# Mutating a minibinder against a Nostocales calcium-binding protein

The target was a calcium-binding protein from Nostocales, possibly a single domain of it.

Target sequence: MLSGGDGNDSLDISGDYSYYASYDYSDSRPSGNNTLEGGAGDDRLSFGNSTGDNLLSGDDGNDSFNLITNSIDTDLSDLVTQTVDGGNGNDSLFTIYNYAAGGITSTFNATTNTGSITVGLYRVNYNNMEQLHISGTSYDDNIVGSNGNDILFGADGNDSLIGGDGTDTFGFYNYNGGVDTIYDFNATNELIQVYATSFGGGLSKGSLQTSQFTIGTSATTTNQRFIYDFDTGALFFDQDGSASGFTQVKFTQLSAGLSLTEKNFVLV

Starting binder: MFFLDKAEEEVIKEEKEMLKDFFKTAKDDKKKLKKLKEIKKLIKEAEESDDKTEIRTLLPAIFFMLKELQ

Predicted complex (target, then binder):
């Protein structure tokens, strides 16, 4: 019932303690159909890149499921489906697609608490998840969150993001990789997370300062970095604000008319 | 303590190989060399972190920072 089938497998199985499966992921890719069950307790199940169909069940407990794709494996000849069931408890799914060779298509049904994430011939069908963390591709992605507090990165490309219910965080690895549209951003309690190192402009890890944010069509001081256009919903980054060295860049589209403030930003 | 799973170790290995290749080609580009040194520090932070959320957010961030330099 634990790991089975062909190829190299790994599994974290325990409430609060260790696991026993170990394999060298760099030496071979999983090729068989595997079934992994966490059982009782808070478990960690990883399924990596695979050319086979895997079944993962968390069962009871607060379980974590981890997928990191390697773009070299996106050349599949047949549909490969990973089926992931969180089970009871507060379960999370981490899917990192930055190496994929195509864009994400995803769906979520709030009534059934079921969803699907597909890139080319690689599919993840999931149910009973309370939090998603999705890191997208270099292509135009369609990413739909769950009912939980999701963390969604469109990455490069012009992406379409829907957070769904819950308090979601929308992340940006850079500002010049395209324009992401966030259809349901809620300025009351949701966050825009940016990487200070990649954005530059003198940003520092932590909170965005009031002087670094403005509502308008462009920066009016040399300290402003993020500009939200209330009438259009456009959000811009400007490396030097009102100085003439840089032109502001639109990096996301929000709804018009939001009460967006510097408190909606997290700098990491 | 051992916090990296095998998939995370593989991603780190690939990112280190990309970084090594970029250093070979960046010889006289001071701006690129500065960015590569910052990325090297982030890879080390991911390797040494005991926080799964930090690891999982740093690895894709490092990938896109390296991709920007291509």
């Amino acid at each position: 019932m634990l790991s089975g089938g062909d190829g190299n497998d790994s599994l974290d199985i325990s409430g609060d303690y260790s696991y026993y499966a170990s394999y060298d992921y760099s030496d071979s890719r999983p090729s068989g159909n595997n079934t992994l069950e966490g059982g009782a307790g808070d478990d960690r199940l990883s399924f990596g890149n695979s050319t086979g169909d895997n079944l993962l069940s968390g069962d009871d407990g607060n379980d974590s499921f981890n997928l990191i794709t390697n773009s070299i494996d996106t050349d599949l000849s047949d549909l490969v489906t990973q089926t992931v069931d969180g089970g009871n408890g507060n379960d999370s799914l981490f899917t990192i697609y930055n190496y994929a060779a195509g864009g994400i298509t995803s769906t979520f049904n709030a009534t059934t608490n079921t969803g699907s994430i597909t890139v080319g011939l690689y599919r993840v069908n999931y149910n009973n998840m309370e939090q998603l963390h999705i890191s997208g591709t270099s292509y135009d992605d369609n990413i739909v969150g769950s009912n939980g507090n999701d963390i969604l990165f469109g990455a490069d490309g012009n992406d379409s993001l829907i957070g769904g219910d819950g308090t979601d965080t929308f992340g940006f690895y850079n500002y010049n990789g395209g324009v992401d549209t966030i259809y349901d951003f809620n300025a009351t309690n949701e966050l825009i997370q940016v990487y200070a190192t990649s954005f530059g402009g003198g940003l520092s890890k932590g909170s965005l300062q009031t002087s670094q944010f403005t509502i308008g069509t462009s920066a009016t001081t040399t300290n402003q970095r993020f500009i939200y256009d209330f009438d259009t919903g456009a959000l811009f980054f400007d490396q030097d604000g009102s100085a003439s060295g840089f032109t502001q860049v639109k990096f996301t589209q929000l709804s018009a008319g939001l009460s967006l403030t510097e408190k909606n930003f997290v700098l990491v | 303590m051992f916090f990296l799973d095998k998939a995370e170790e593989e991603v780190i290995k690939e990112e280190k190989e990309m970084l090594k290749d970029f250093f070979k080609t960046a010889k006289d580009d001071k701006k690129k060399l500065k960015k590569l040194k910052e990325i090297k520090k982030l890879i080390k932070e991911a390797e040494e972190s005991d926080d799964k959320t930090e690891i999982r957010t740093l690895l894709p961030a490092i990938f896109f920072m390296l991709k920007e330099l291509q």

All structures and binding effects described here were predicted by computer, and none was measured.

## Round 1: R to S at position 56

Changing R to S at position 56, in the binder's third helix, made the design far more likely to bind, by the model. The starting design had no reliable placement on the target. With serine it settled into one, with S56 lying against the target's F94, I96 and H133. That largely hydrophobic patch probably had room for a small neutral side chain but not for a long charged one. This variant became the incumbent, the design to beat.

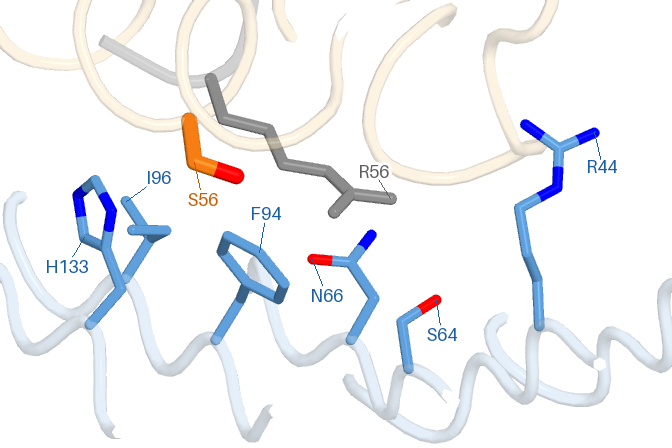
R to S at position 56 near the target's R44, S64, N66, F94, I96 and H133, with the old side chain gray, the new one orange and target residues blue. Only one of the repeated predictions is pictured each time, with dashes for its possible hydrogen bonds; a bond that most other predictions lack is treated as absent in the text.

## Round 2: K to F at position 67

Predicted binding was much weaker with K to F at position 67, further along helix 3. In the incumbent, K67 formed a salt bridge with the target's D156 and a hydrogen bond to its S138. Phenylalanine can make neither, which may be why the model could no longer place the binder with confidence. The lysine stayed.

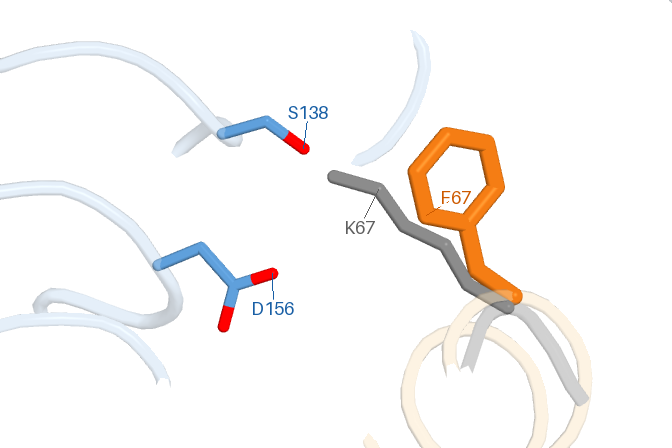
K to F at position 67, overlaid on the earlier design's pose beside the target's S138 and D156.

## Round 3: E to D at position 8 and F to Y at position 63

Together, E to D at position 8 and F to Y at position 63 produced a far poorer predicted binder. In helix 1, E8 had hydrogen-bonded to the target's N66 and rested on I68, whereas the shorter aspartate only grazed them. In helix 3, Y63 kept the phenylalanine's contacts with the target's N98 and Y99 and added Y19 and Y20.

Helix 1 also picked up contacts with the target's Y17, Y19 and Y20, while binder S56 lost H133. The binder may have shifted, but neither mutation could be blamed individually. Both were dropped.

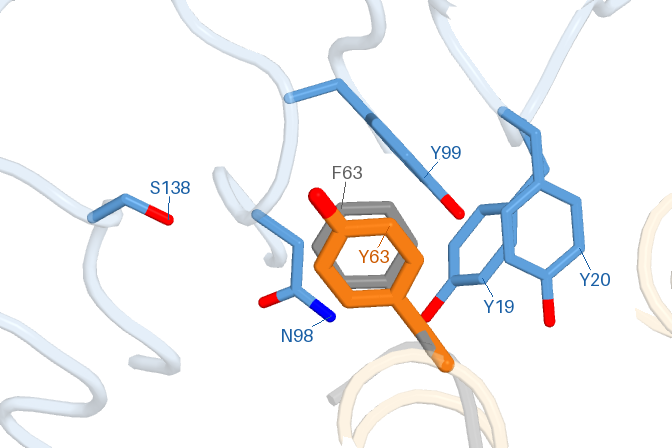
F to Y at position 63, with the target's Y19, Y20, N98, Y99 and S138.

## Round 4: S to D at position 56 and T to A at position 57

The modelled interface deteriorated with S to D at position 56 and T to A at position 57. D56 made only glancing contact with the target's N66, F94 and I96, perhaps because a carboxylate is costly to bury. A57 preserved a backbone hydrogen bond to the target's Y195 but gave up the threonine's packing against F153 and Y195. New salt bridges from binder D5 and E8 to target R44 did not rescue the pair, and the incumbent stood.

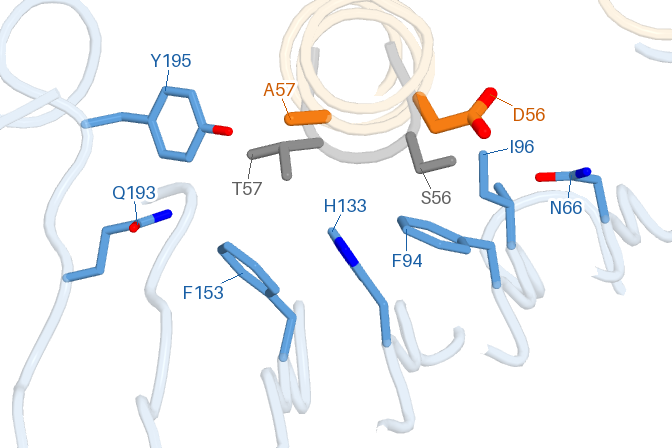
S to D at position 56 and T to A at position 57, among the target's N66, F94, I96, H133, F153, Q193 and Y195.

## Round 5: E to L at position 38

E to L at position 38, in helix 2, left the design less likely to bind, by the model. Both side chains lay against the target's T197, so the local contact did not explain the decline. Elsewhere, binder M65 lost its packing on target Y195, and binder D5 and E8 lost their hydrogen bonds to N66. Glutamate was retained.

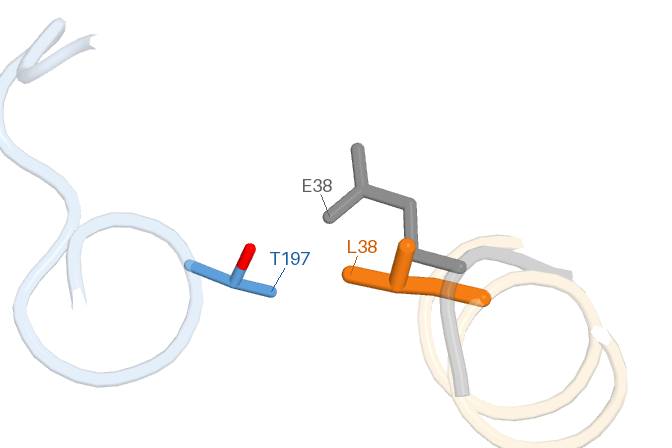
E to L at position 38, next to the target's T197.

## Round 6: M to T at position 65

Predicted binding was about the same after M to T at position 65. The methionine had reached from helix 3 across the target's Y195, T197 and S198, while threonine merely brushed Y195 and S198. New contacts, including binder L42 against Y195, may have compensated. The hydrogen bonds from binder D5 and E8 to target N66 vanished here too, suggesting they were dispensable. With nothing gained overall, M65 remained.

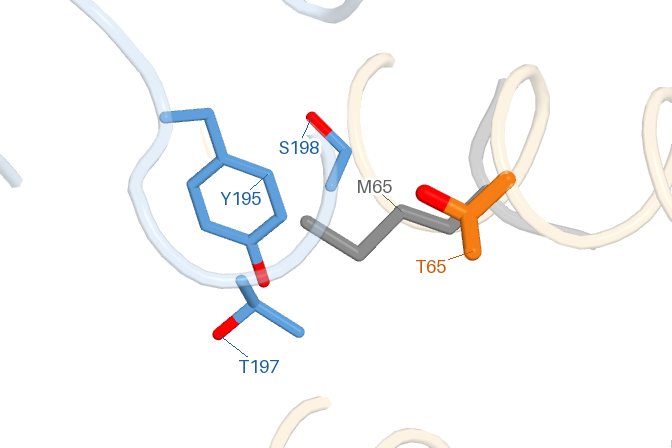
M to T at position 65, with the target's Y195, T197 and S198.

## Round 7: L to Y at position 58 and K to S at position 67

Combining L to Y at position 58 with K to S at position 67 made binding far less likely, by the model, and left no dependable pose. L58, in helix 3, had scarcely met the target's Y195, whereas K67 had engaged D156 and S138. Serine is short and uncharged, so losing the salt bridge was a plausible cause, though the bulky tyrosine could also have interfered. Neither mutation was kept.

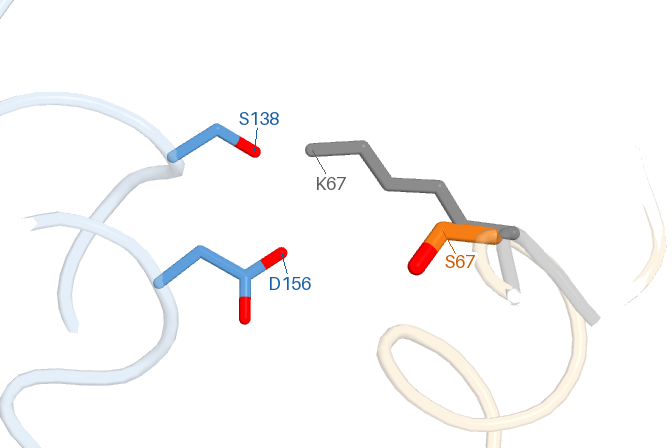
K to S at position 67, superimposed on the earlier design's pose with the target's S138 and D156.

## Round 8: V to S at position 11

With V to S at position 11, the design was an equally good predicted binder, or nearly so. The valine, in helix 1, had leaned on the target's Y99, and serine found no lasting partner. That small hydrophobic contact apparently contributed little. The incumbent kept its valine.

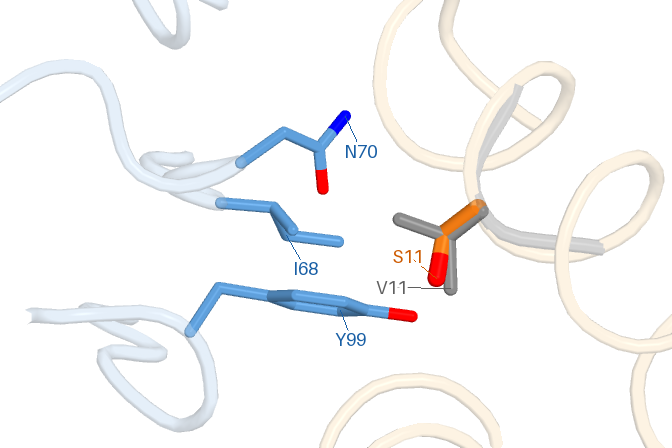
V to S at position 11, near the target's I68, N70 and Y99.

## Round 9: K to Y at position 67

The modelled interface deteriorated sharply on changing K to Y at position 67, and again no trustworthy pose emerged. Tyrosine can donate a hydrogen bond, but it cannot replace the positive charge that lysine offered the target's D156. Alongside the phenylalanine result, this suggested that the site needed lysine's charge and flexible reach. K67 stayed.

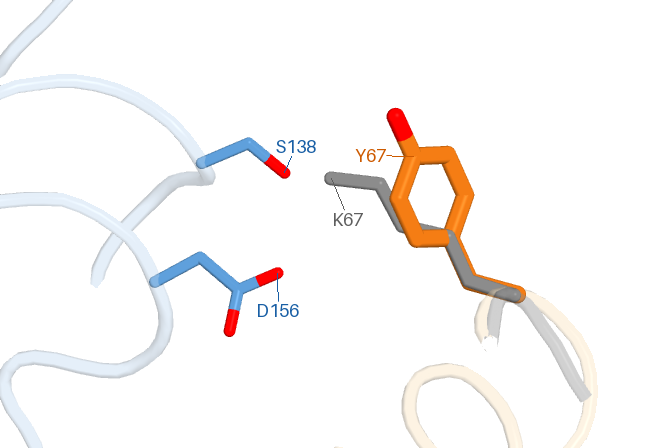
K to Y at position 67, laid over the earlier design's pose by the target's S138 and D156.

## Round 10: S to E at position 56

S to E at position 56 gave weaker predicted binding. Glutamate still sat against the target's F94 and I96 but lacked serine's contact with H133, and the binder's D5 and E8 let go of target N66. Arginine, aspartate (in a double mutant) and glutamate had now all trailed serine, consistent with a patch that disfavors charge of either sign. Serine held its place.

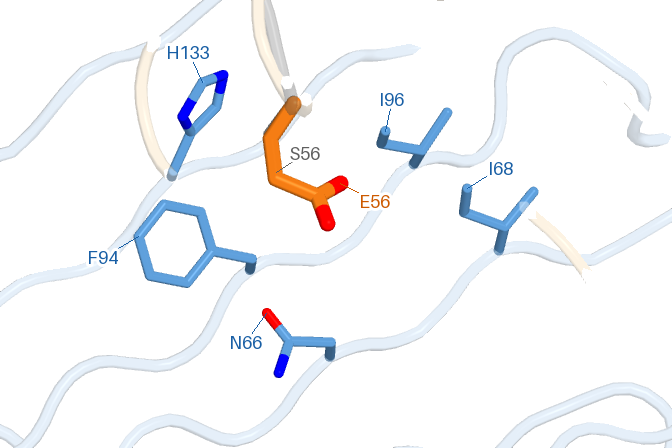
S to E at position 56, with the target's N66, I68, F94, I96 and H133.

## Round 11: E to Y at position 8 and F to R at position 63

A much poorer predicted binder came from pairing E to Y at position 8 with F to R at position 63. The model found no convincing placement for it. The mutations removed both the glutamate that had met the target's N66 and I68 and the ring that had rested on N98 and Y99. Either loss could have been responsible, and both mutations were discarded.

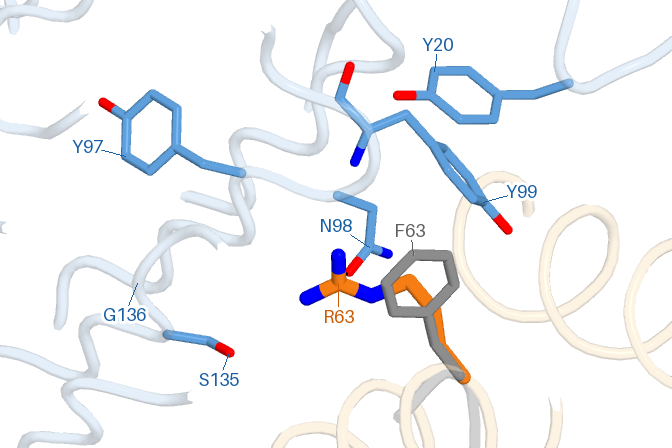
F to R at position 63, with the target's Y20, Y97, N98, Y99, S135 and G136.

## Round 12: E to R at position 14

By the model, E to R at position 14 left the likelihood of binding essentially unchanged. The glutamate, in helix 1, had hydrogen-bonded to the target's S18 and touched Y20. Arginine lay against Y99 instead, seemingly an even trade, while binder D5 and E8 again lost their bonds to target N66. The incumbent was not replaced.

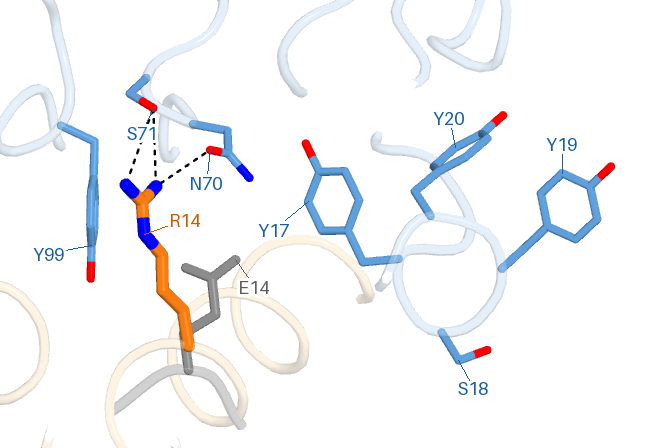
E to R at position 14, near the target's Y17, S18, Y19, Y20, N70, S71 and Y99.

## Round 13: T to S at position 57

The modelled interface improved with T to S at position 57. Serine kept the backbone hydrogen bond to the target's Y195 and the contact with F153, but no longer packed against Y195. The contacts alone did not account for the gain. Serine generally suits a helix better than branched threonine, though so does alanine, whose effect in round 4 was entangled with D56. This design became the incumbent, carrying S56 and S57.

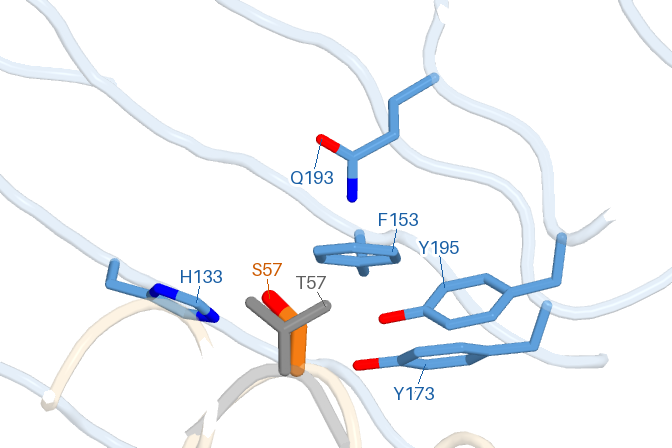
T to S at position 57, among the target's H133, F153, Y173, Q193 and Y195.

## Round 14: E to R at position 14 and K to Q at position 52

Predicted binding grew stronger with E to R at position 14 and K to Q at position 52. In helix 3, K52 had held a positive charge close to the target's R44. Glutamine replaced that likely repulsion with a hydrogen bond and still packed on N66 and F94. E14 had no stable contact in this incumbent, while R14 reached the target's Y99.

Binder K6 and A7 also gained backbone hydrogen bonds to target S14, although binder E45 lost a salt bridge to K205 and S57 left F153. Round 12 made Q52 the likelier source of the gain, but that test had a different background, and Q52 was never tried alone. Both mutations were carried forward.

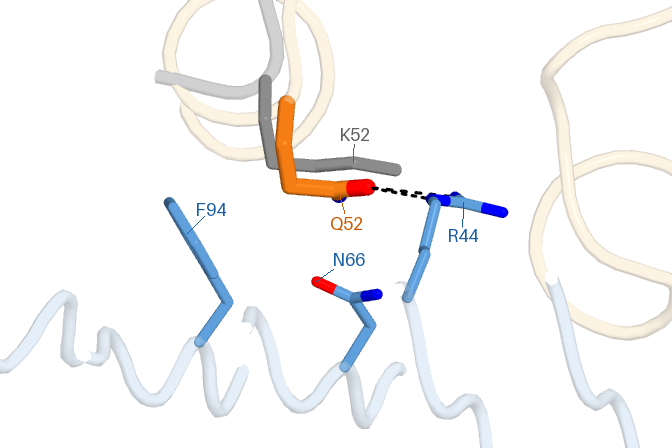
K to Q at position 52, with the target's R44, N66 and F94.

## Round 15: E to D at position 8

Tried alone, E to D at position 8 made a poorer predicted binder. By now E8 formed a salt bridge with the target's R44 and packed on I68. Aspartate lost both and hydrogen-bonded to N66 instead, while binder F3 lost its packing on R44. With the charge unchanged, the missing methylene group seemed to matter, so E8 was kept.

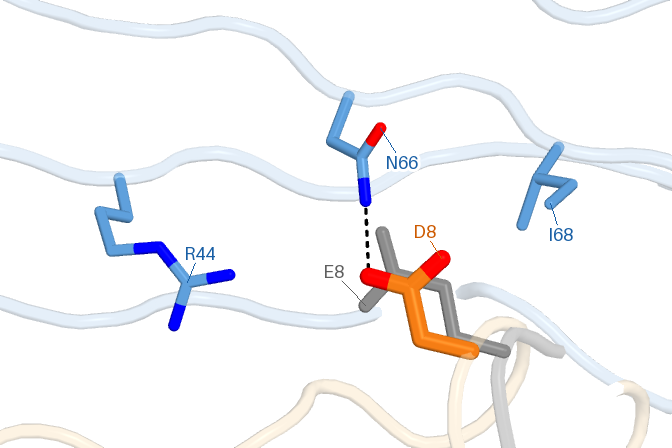
E to D at position 8, beside the target's R44, N66 and I68.

## The resulting design

The best design came from round 14 and differed from the start by R14, Q52, S56 and S57. It had a confidently modelled interface and was far more likely to bind, by the model.

Final binder: MFFLDKAEEEVIKREKEMLKDFFKTAKDDKKKLKKLKEIKKLIKEAEESDDQTEISSLLPAIFFMLKELQ

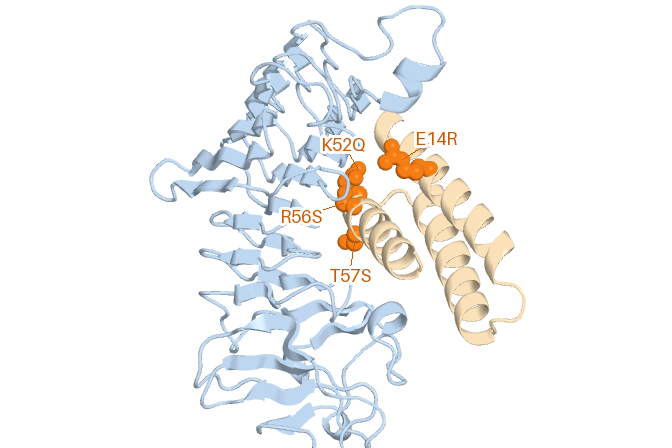
The whole final complex, with the target pale blue, the binder pale orange and side chains that differ from the start as orange spheres.

## What this target wants from a binder

The predictions favor an interface carried mainly by helix 3, with a small neutral residue at binder position 56 against the target's F94, I96 and H133, and lysine at 67 facing D156 and S138. Serine is preferred to threonine at 57. Between these positions, binder P60, A61, F63 and F64 cover a surface that includes the target's N98, Y99, Y173 and Y195. Of those four, only F63 was mutated, and never alone, so their individual importance is uncertain.

Around the target's R44, the model favors a glutamate at binder position 8, long enough for a salt bridge, and probably a neutral hydrogen-bonding residue at 52. It also prefers glutamate to leucine at 38, while positions 11, 14 and 65 tolerated the single mutations tried.

The predictions argue against charge at 56, aromatic replacements at 67, a shorter acid at 8 and, more tentatively, a positive charge beside the target's R44.